# Nanobody variants against the Vsr endonuclease

Target, the DNA mismatch endonuclease Vsr from Actinomycetes: MQGNRGRDTRPEIAVRSALHRAGLRYRVNFRPLTELRRTADIVFTKAKVAVFIDGCFWHGCPEHHRASHVNASYWKEKIATNKARDADTERRLQVAGWTVIRAWEHEAPDAVADRVIATVRIQM

Starting nanobody: QLQLVESGGGLVQAGGSMRLSCAASRNVDYYFMGWHRQAPGKQRELVAKIVREYPNYADSVKGRFTISRDNTKNTVYLQMNSLKVEDTAVYYCAAILRGGSEAYWGQGTQVTVSS

In silico complex, binder last:
């Protein structure tokens, strides 16, 4: 029976655990830019790397997004708003010299961590 | 697989200018690109990076160095002005694919700044 795990697993915690084992230091739920009221899930201040781990529903994951039968226009607007906010956040961070990593919460945590580790190390 | 080849290094007098080039073996639109340097007896350090079209610089070179890219030529440049003796190092081009976990490095080009 496949469905008795996963949902109560915190993918972000698994990614952080892998980063810690690799000897990296980071901030959690940290605001990379004081002028932008946005936090990133994992932040490397010296390397200027910000990591966002996105939930599939609210961020419009192509693999798992499903339109709701109830209030479909409301949910469509919420997802579009989230996508626009994500694009604006990424642009502002990039203008300030930050590298942005986005990952879906359903991606394998070790694969996400490998991408983060490689990106951080080349930027130090 | 991506290959990076640096060129443009050499000997220059302090106060002079030099431009380094990093030719990539394929399109690099989707790569984070940067320049590092390693002076004798020192650790390699990031000098400049370019994320999409947005550059960022180490404090020691800010205002003197400019990183740029020309995606039509698959090339990244480092324009170095007002060179100092302490800028003497081997300069390396580096890249990582956006969303990837593997870094690519060139073989390096020597820059020597004489007083």
């Amino acid at each position: 029976m496949q469905g008795n795990r996963g949902r109560d697993t915190r993918p972000e915690i698994a990614v952080r655990s892998a980063l810690h084992r690799a000897g990296l230091r980071y901030r959690v739920n940290f605001r990379p830019l004081t002028e932008l009221r946005r936090t990133a899930d994992i932040v490397f201040t010296k390397a200027k790397v910000a990591v966002f781990i996105d939930g599939c529903f609210w961020h419009g994951c192509p693999e798992h997004h499903r339109a709701s039968h109830v209030n479909a226009s409301y949910w469509k607007e919420k997802i579009a708003t989230n996508k626009a906010r994500d694009a604006d956040t990424e642009r502002r961070l990039q203008v300030a010299g930050w590298t942005v990593i986005r990952a879906w919460e359903h991606e394998a945590p070790d694969a996400v961590a490998d991408r983060v580790i490689a990106t951080v190390r080349i930027q130090m | 697989q991506l290959q990076l080849v640096e060129s443009g290094g050499g000997l220059v007098q302090a106060g002079g200018s030099m431009r380094l080039s990093c030719a990539a073996s394929r399109n690099v639109d989707y790569y984070f690109m940067g320049w590092h340097r390693q002076a004798p007896g020192k650790q390699r350090e990031l000098v400049a990076k370019i994320v999409r079209e947005y550059p960022n610089y180490a404090d020691s070179v800010k205002g003197r160095f400019t990183i740029s890219r020309d995606n039509t030529k698959n090339t990244v440049y480092l324009q170095m002005n007002s060179l100092k003796v302490e800028d003497t190092a081997v300069y390396y081009c580096a890249a990582i694919l956006r969303g990837g976990s593997e870094a690519y490095w060139g073989q390096g080009t020597q820059v020597t700044v004489s007083s």

The site spans a target helix carrying Gln94 and Val95, a loop at Gly97, a strand from Thr99 to Ile101, and a second helix carrying Asp114 through Gln123. The nanobody's CDR2 lies against the first helix, while CDR3 and the framework meet the second.

Numbering is sequential along each chain, and residues belong to the nanobody unless marked as the target's. All structures and binding effects here are computed predictions, and experiments might show otherwise.

## The CDR loops across the site

The starting nanobody is our template. The first design puts phenylalanine in place of Tyr54, which rests on target Gln94 and Val95, and aspartate in place of Gly99, which grazes target Arg115. The pair weakens predicted binding. No reliable pose emerges to implicate either the lost hydroxyl or the new charge.

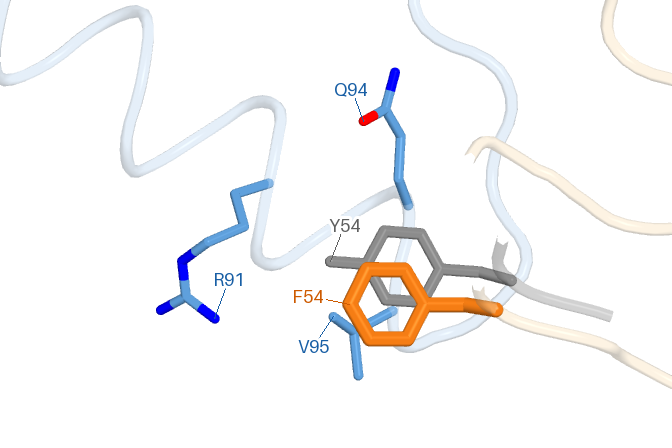
Phenylalanine (orange, new) in place of Tyr54 (gray, old), with target Arg91, Gln94 and Val95 (blue). The close-ups each come from a single predicted structure, whose polar contacts are dashed; only those that persist from model to model count as bonds in the text.

Next come asparagine in place of Tyr54 and arginine in place of Ile96, which lies against target Ala118 and Ile122. Computed affinity falls below the template's. The pose is uncertain, but a charge plausibly suits that nonpolar patch poorly.

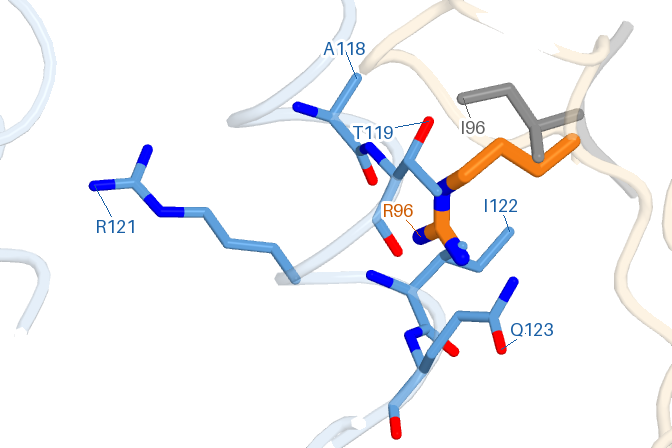
Arginine in place of Ile96, overlaid on the template's pose near target Ala118 and Ile122.

Valine goes in place of Phe32, which touches target Thr99, and leucine in place of Gly99, beside target Arg115. The modelled complex is weaker. With no dependable pose, lost aromatic surface and a less flexible CDR3 are only guesses.

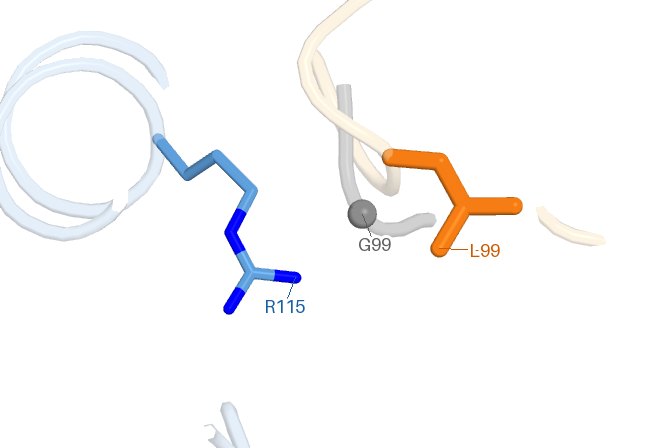
Leucine in place of Gly99, overlaid on the template's pose near target Arg115.

Within CDR1, tryptophan goes in place of Tyr31 and serine in place of Met33, neither of which touches the target steadily. This design is predicted to perform far better and becomes the template. Trp31 lies across target Thr99, Ile101 and Thr119, while Ser33 makes no lasting contact. Phe32 shifts from target Thr99 to Ile122 and Gln123, and Val51 from target Gln94 to Thr99. The larger ring probably helps by bridging strand and helix, though Ser33 may contribute indirectly.

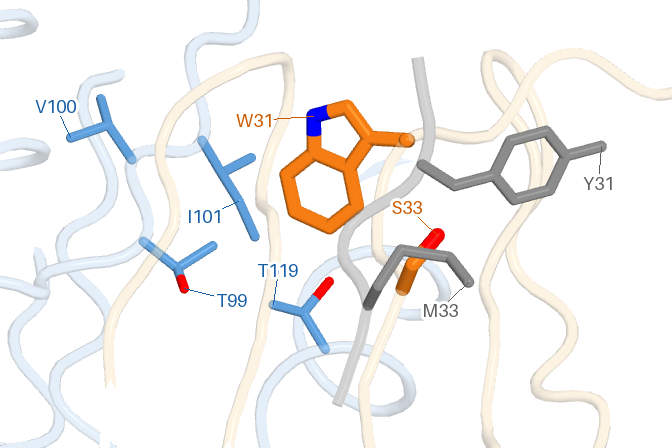
Tryptophan in place of Tyr31 and serine in place of Met33, with target Thr99, Ile101 and Thr119.

## Along the target's two helices

In CDR3, valine goes in place of Ile96, now on target Ala118, Thr119 and Ile122, and glycine in place of Ser101, on target Asp114 and Arg115. Expected affinity is compromised. Val96 no longer reaches target Thr119, Gly101 only skims the helix, and Trp31 trades some packing for a hydrogen bond. The smaller residues probably cover the helix less well.

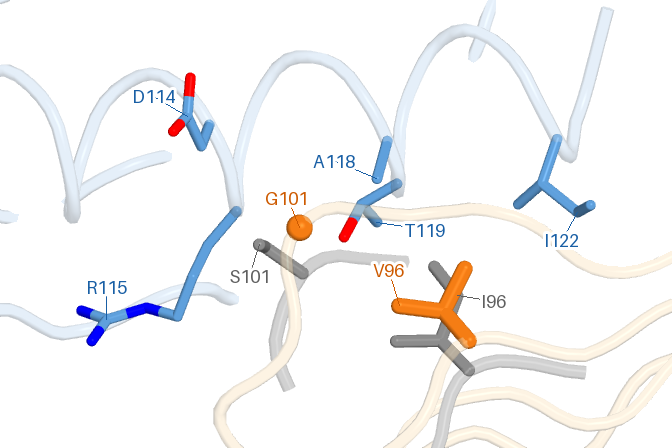
Valine in place of Ile96 and glycine in place of Ser101, with target Asp114, Arg115, Ala118 and Ile122.

Tryptophan goes in place of both Phe32, on target Ile122 and Gln123, and Ala94, also on target Ile122. This greatly weakens predicted binding. No trustworthy pose results; two large rings may crowd the same isoleucine.

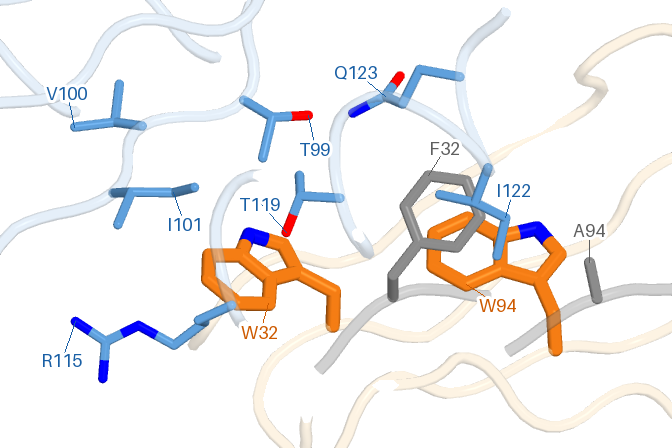
Tryptophan in place of Phe32 and Ala94, with target Thr119, Ile122 and Gln123.

Another design has threonine in place of Tyr54, now spanning target Arg91, Gln94 and Val95, and leucine in place of Ala95, which brushes target Ile122. Relative to the template, computed affinity drops. Thr54 reaches only target Gln94, and Leu95 finds no steady partner. Threonine may be too short to replace the ring.

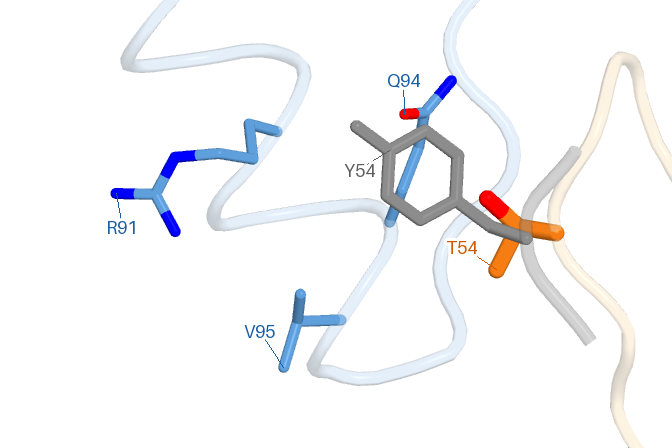
Threonine in place of Tyr54, with target Arg91, Gln94 and Val95.

Asparagine in place of Phe32 and glutamine in place of Tyr54 change the rings lying on the second and first helices respectively. The modelled complex is much weaker. It cannot be placed reliably, but small amides probably substitute poorly for broad aromatic faces.

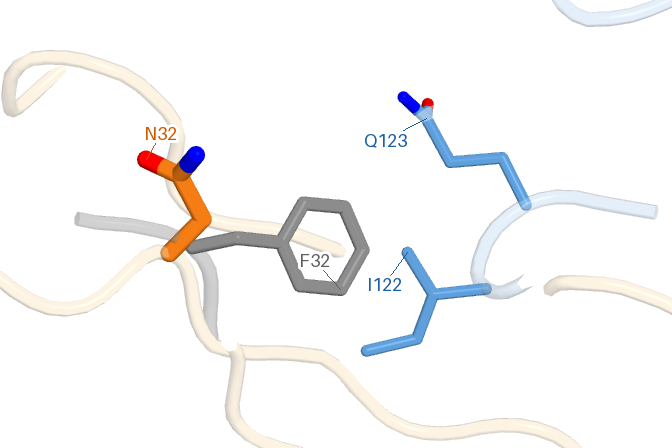
Asparagine in place of Phe32, overlaid on the template's pose near target Ile122 and Gln123.

Now take tyrosine in place of Phe32, on target Ile122 and Gln123, and phenylalanine in place of Arg52, which forms a salt bridge with target Glu90. The design is predicted to perform far worse than the template. Tyr32 keeps both contacts, but the bridge goes, Trp31 leaves target Thr119, and Leu46 leaves target Gln123. The added hydroxyl may disturb nearby packing, although Phe52 could also be responsible.

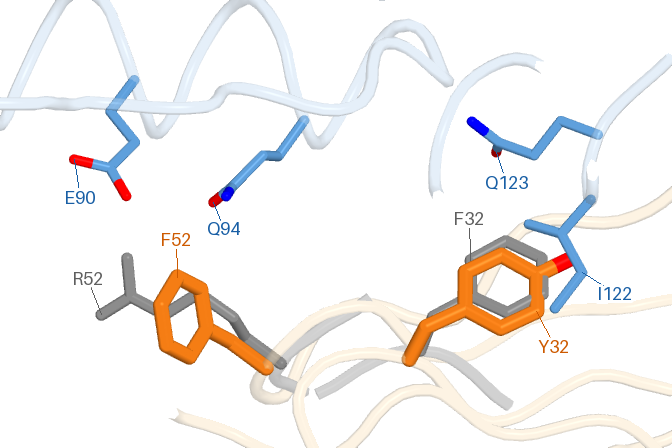
Tyrosine in place of Phe32 and phenylalanine in place of Arg52, with target Glu90, Ile122 and Gln123.

## CDR1 and CDR2 around the target strand

Lysine goes in place of Trp31, which covers target Thr99, Ile101 and Thr119, and valine in place of Ser33, which has no steady partner. Expected affinity is essentially unaltered, and the template stays. Lys31 leans on target Thr99 and hydrogen-bonds to target Thr119, so its long chain and polar tip may compensate for the ring. Arg52 loses its salt bridge here, suggesting that bridge is dispensable.

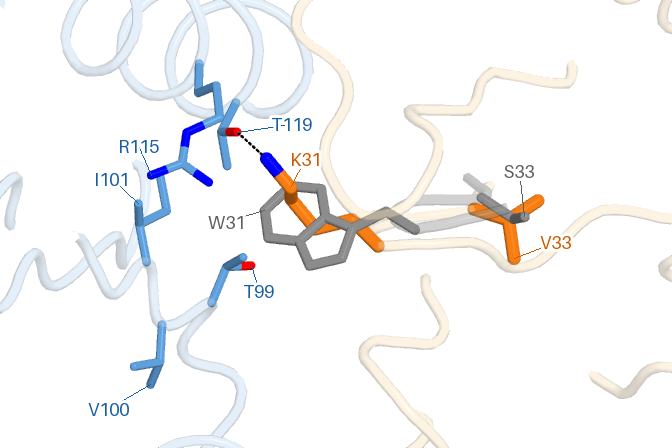
Lysine in place of Trp31 and valine in place of Ser33, with target Thr99, Ile101 and Thr119.

Tyrosine in place of Phe32 returns, with aspartate in place of Tyr54, the ring on target Arg91, Gln94 and Val95. Together they sharply weaken predicted binding. Tyr32 holds its contacts, but Asp54 offers just a hydrogen bond to target Gln94, and His36 loses its bond to the backbone of target Ile122. Both helices seem less securely held.

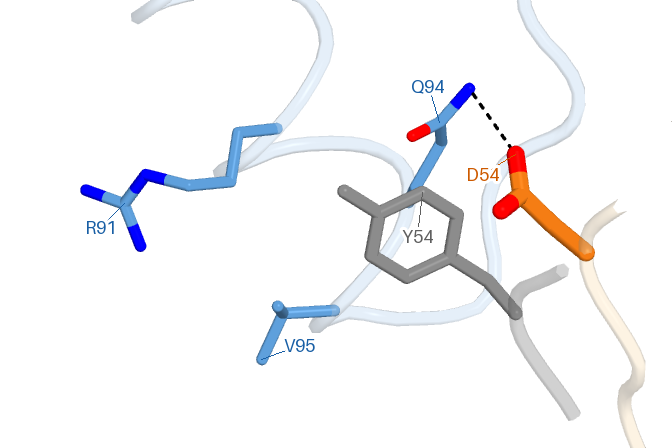
Aspartate in place of Tyr54, with target Arg91, Gln94 and Val95.

Asparagine in place of Phe32, on target Ile122 and Gln123, is paired with tyrosine in place of Asn56, on target Gly97. Computed affinity falls far below the template's. No pose is convincing, though both designs carrying Asn32 fare badly, hinting that the ring is missed.

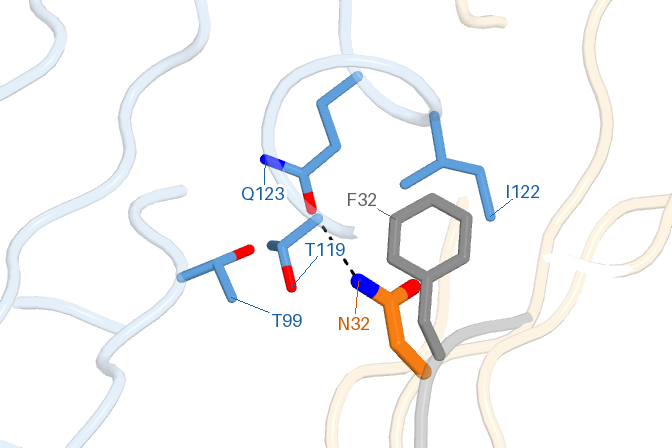
Asparagine in place of Phe32, with target Thr99, Thr119, Ile122 and Gln123.

Tryptophan in place of Phe32, on target Ile122 and Gln123, is paired with aspartate in place of Arg52, the partner of target Glu90. The modelled complex is tighter, and this design becomes the template. Trp32 keeps both contacts and adds a hydrogen bond to target Gln123, while Asp52 merely grazes target Gln94. An indole can both pack and donate a hydrogen bond, which plausibly outweighs the lost salt bridge. This also casts suspicion on Trp94 in the earlier pairing with Trp32.

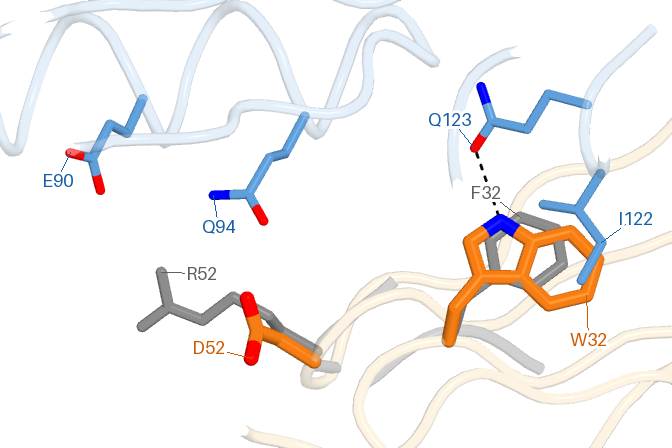
Tryptophan in place of Phe32 and aspartate in place of Arg52, with target Glu90, Gln94, Ile122 and Gln123.

Next are glutamine in place of Trp31, which bridges strand and helix, and phenylalanine in place of Trp32, which bonds to target Gln123. The design is predicted to underperform the template. Gln31 makes only a hydrogen bond to the backbone of target Val100, Phe32 packs without bonding, and Lys49 loses its bond to target Thr99. Reduced CDR1 packing is a likely cause.

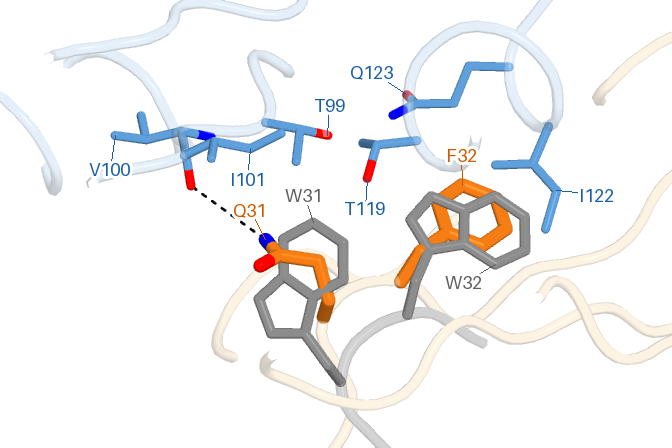
Glutamine in place of Trp31 and phenylalanine in place of Trp32, with target Thr99, Val100, Ile122 and Gln123.

## Around target Ile122 and Gln123

Leucine goes in place of Trp32, on target Ile122 and Gln123, and histidine in place of Tyr54, on target Gln94 and Val95. Expected affinity suffers. Leu32 retains the packing but not the hydrogen bond, and His54 misses target Val95. Either loss could matter.

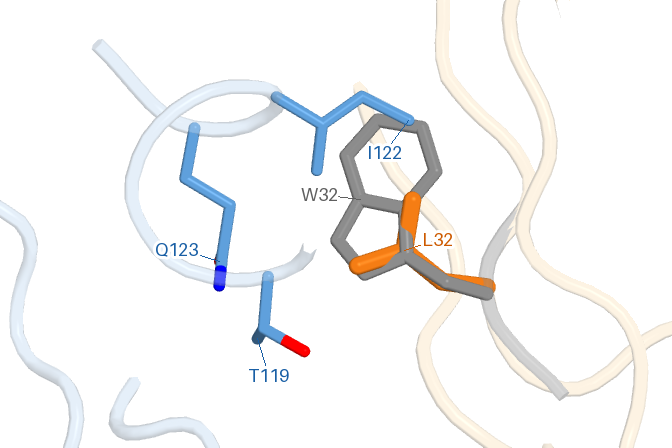
Leucine in place of Trp32, with target Thr119, Ile122 and Gln123.

Back in CDR3, valine goes in place of Ala95, which skims target Ile122, and tryptophan in place of Ile96, on target Ala118 and Ile122. The mutations weaken predicted binding. Val95 has no steady contact. Trp96 gains target Thr119, but Trp31, Ala94 and Ser101 each lose a contact, so its bulk may displace its neighbours.

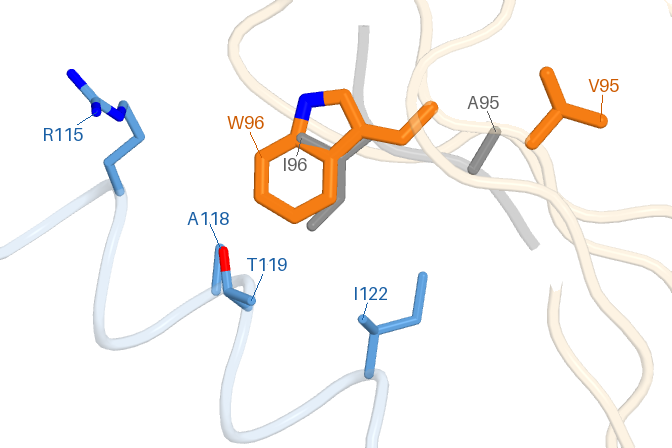
Valine in place of Ala95 and tryptophan in place of Ile96, with target Ala118, Thr119 and Ile122.

Phenylalanine in place of Trp32, the donor to target Gln123, is combined with glutamate in place of Arg98, which has no lasting contact. Computed affinity is lower than the template's. Phe32 packs without the hydrogen bond, Lys49 loses its packing against target Gln123, and Glu98 stays unengaged. That points to position 32, though a charge effect remains possible.

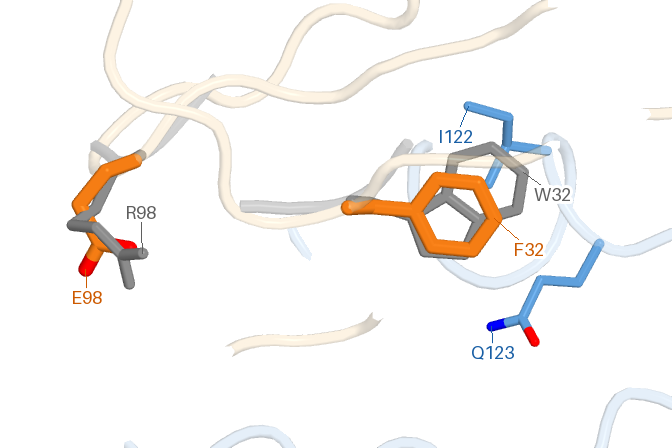
Phenylalanine in place of Trp32 and glutamate in place of Arg98, with target Ile122 and Gln123.

Leucine in place of Trp32 comes with asparagine in place of Lys49; both old residues bond to target Gln123, and the lysine also to target Thr99. The modelled complex is far weaker. Leu32 touches only target Ile122, and Asn49 keeps just the bond to target Gln123. Positions 32, 46 and 49 all stop packing around that glutamine, which probably explains the cost.

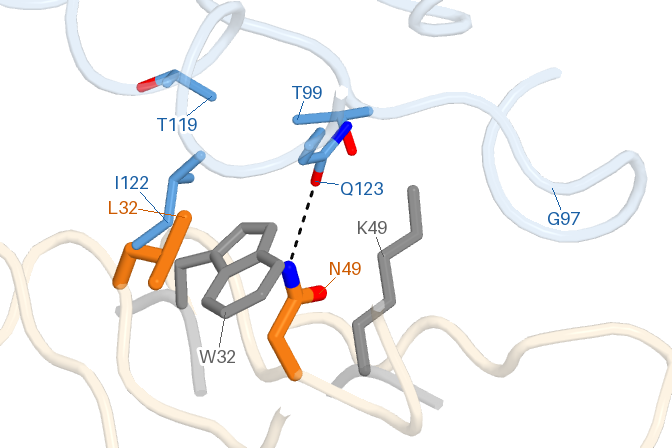
Leucine in place of Trp32 and asparagine in place of Lys49, with target Thr99, Ile122 and Gln123.

Arginine goes in place of Asp52, which brushes target Gln94, and proline in place of Ile96, on target Ala118 and Ile122. The design is predicted to perform far worse than the template. There is no reliable pose, but earlier templates accommodate Arg52, so I suspect proline distorts CDR3.

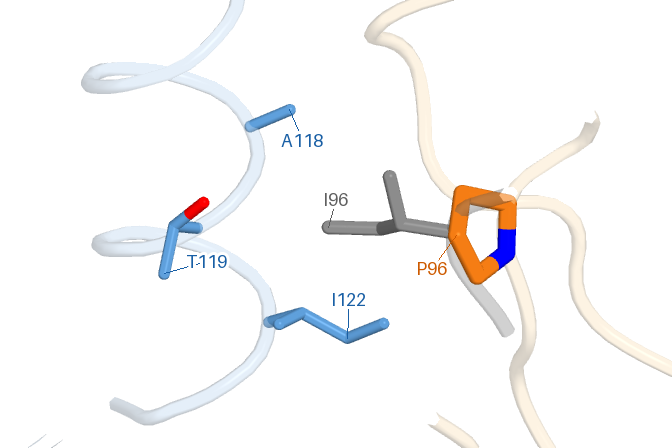
Proline in place of Ile96, overlaid on the template's pose near target Ala118, Thr119 and Ile122.

## The whole interface

The best-ranked design carries Trp31, Trp32, Ser33 and Asp52, and is predicted to bind far better than the starting nanobody.

Its sequence: QLQLVESGGGLVQAGGSMRLSCAASRNVDYWWSGWHRQAPGKQRELVAKIVDEYPNYADSVKGRFTISRDNTKNTVYLQMNSLKVEDTAVYYCAAILRGGSEAYWGQGTQVTVSS

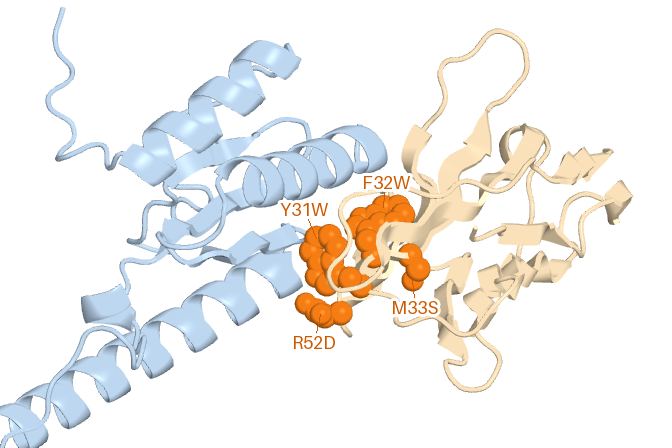
The whole complex, with the target pale blue, the nanobody pale orange, and side chains differing from the start as orange spheres.

The predictions favor a binder that surrounds target Ile122 and Gln123. Tryptophan at 32 touches both; His36, Ala94, Ile96 and Trp105 enclose the isoleucine, while Leu46 and the long, hydrogen-bonding Lys49 hold the glutamine. Position 31 does best spanning target Thr99 and Thr119, as tryptophan does, or lysine when paired with Val33. Tyrosine at 54 covers the first helix, and the salt bridge from 52 appears optional.

Because the mutations come in pairs, these individual preferences are inferences. With that caution, the predictions favor avoiding smaller residues or tyrosine at 32, shorter side chains at 49 and 54, added bulk at 94, and a charged, bulky, shorter or backbone-constraining replacement for Ile96.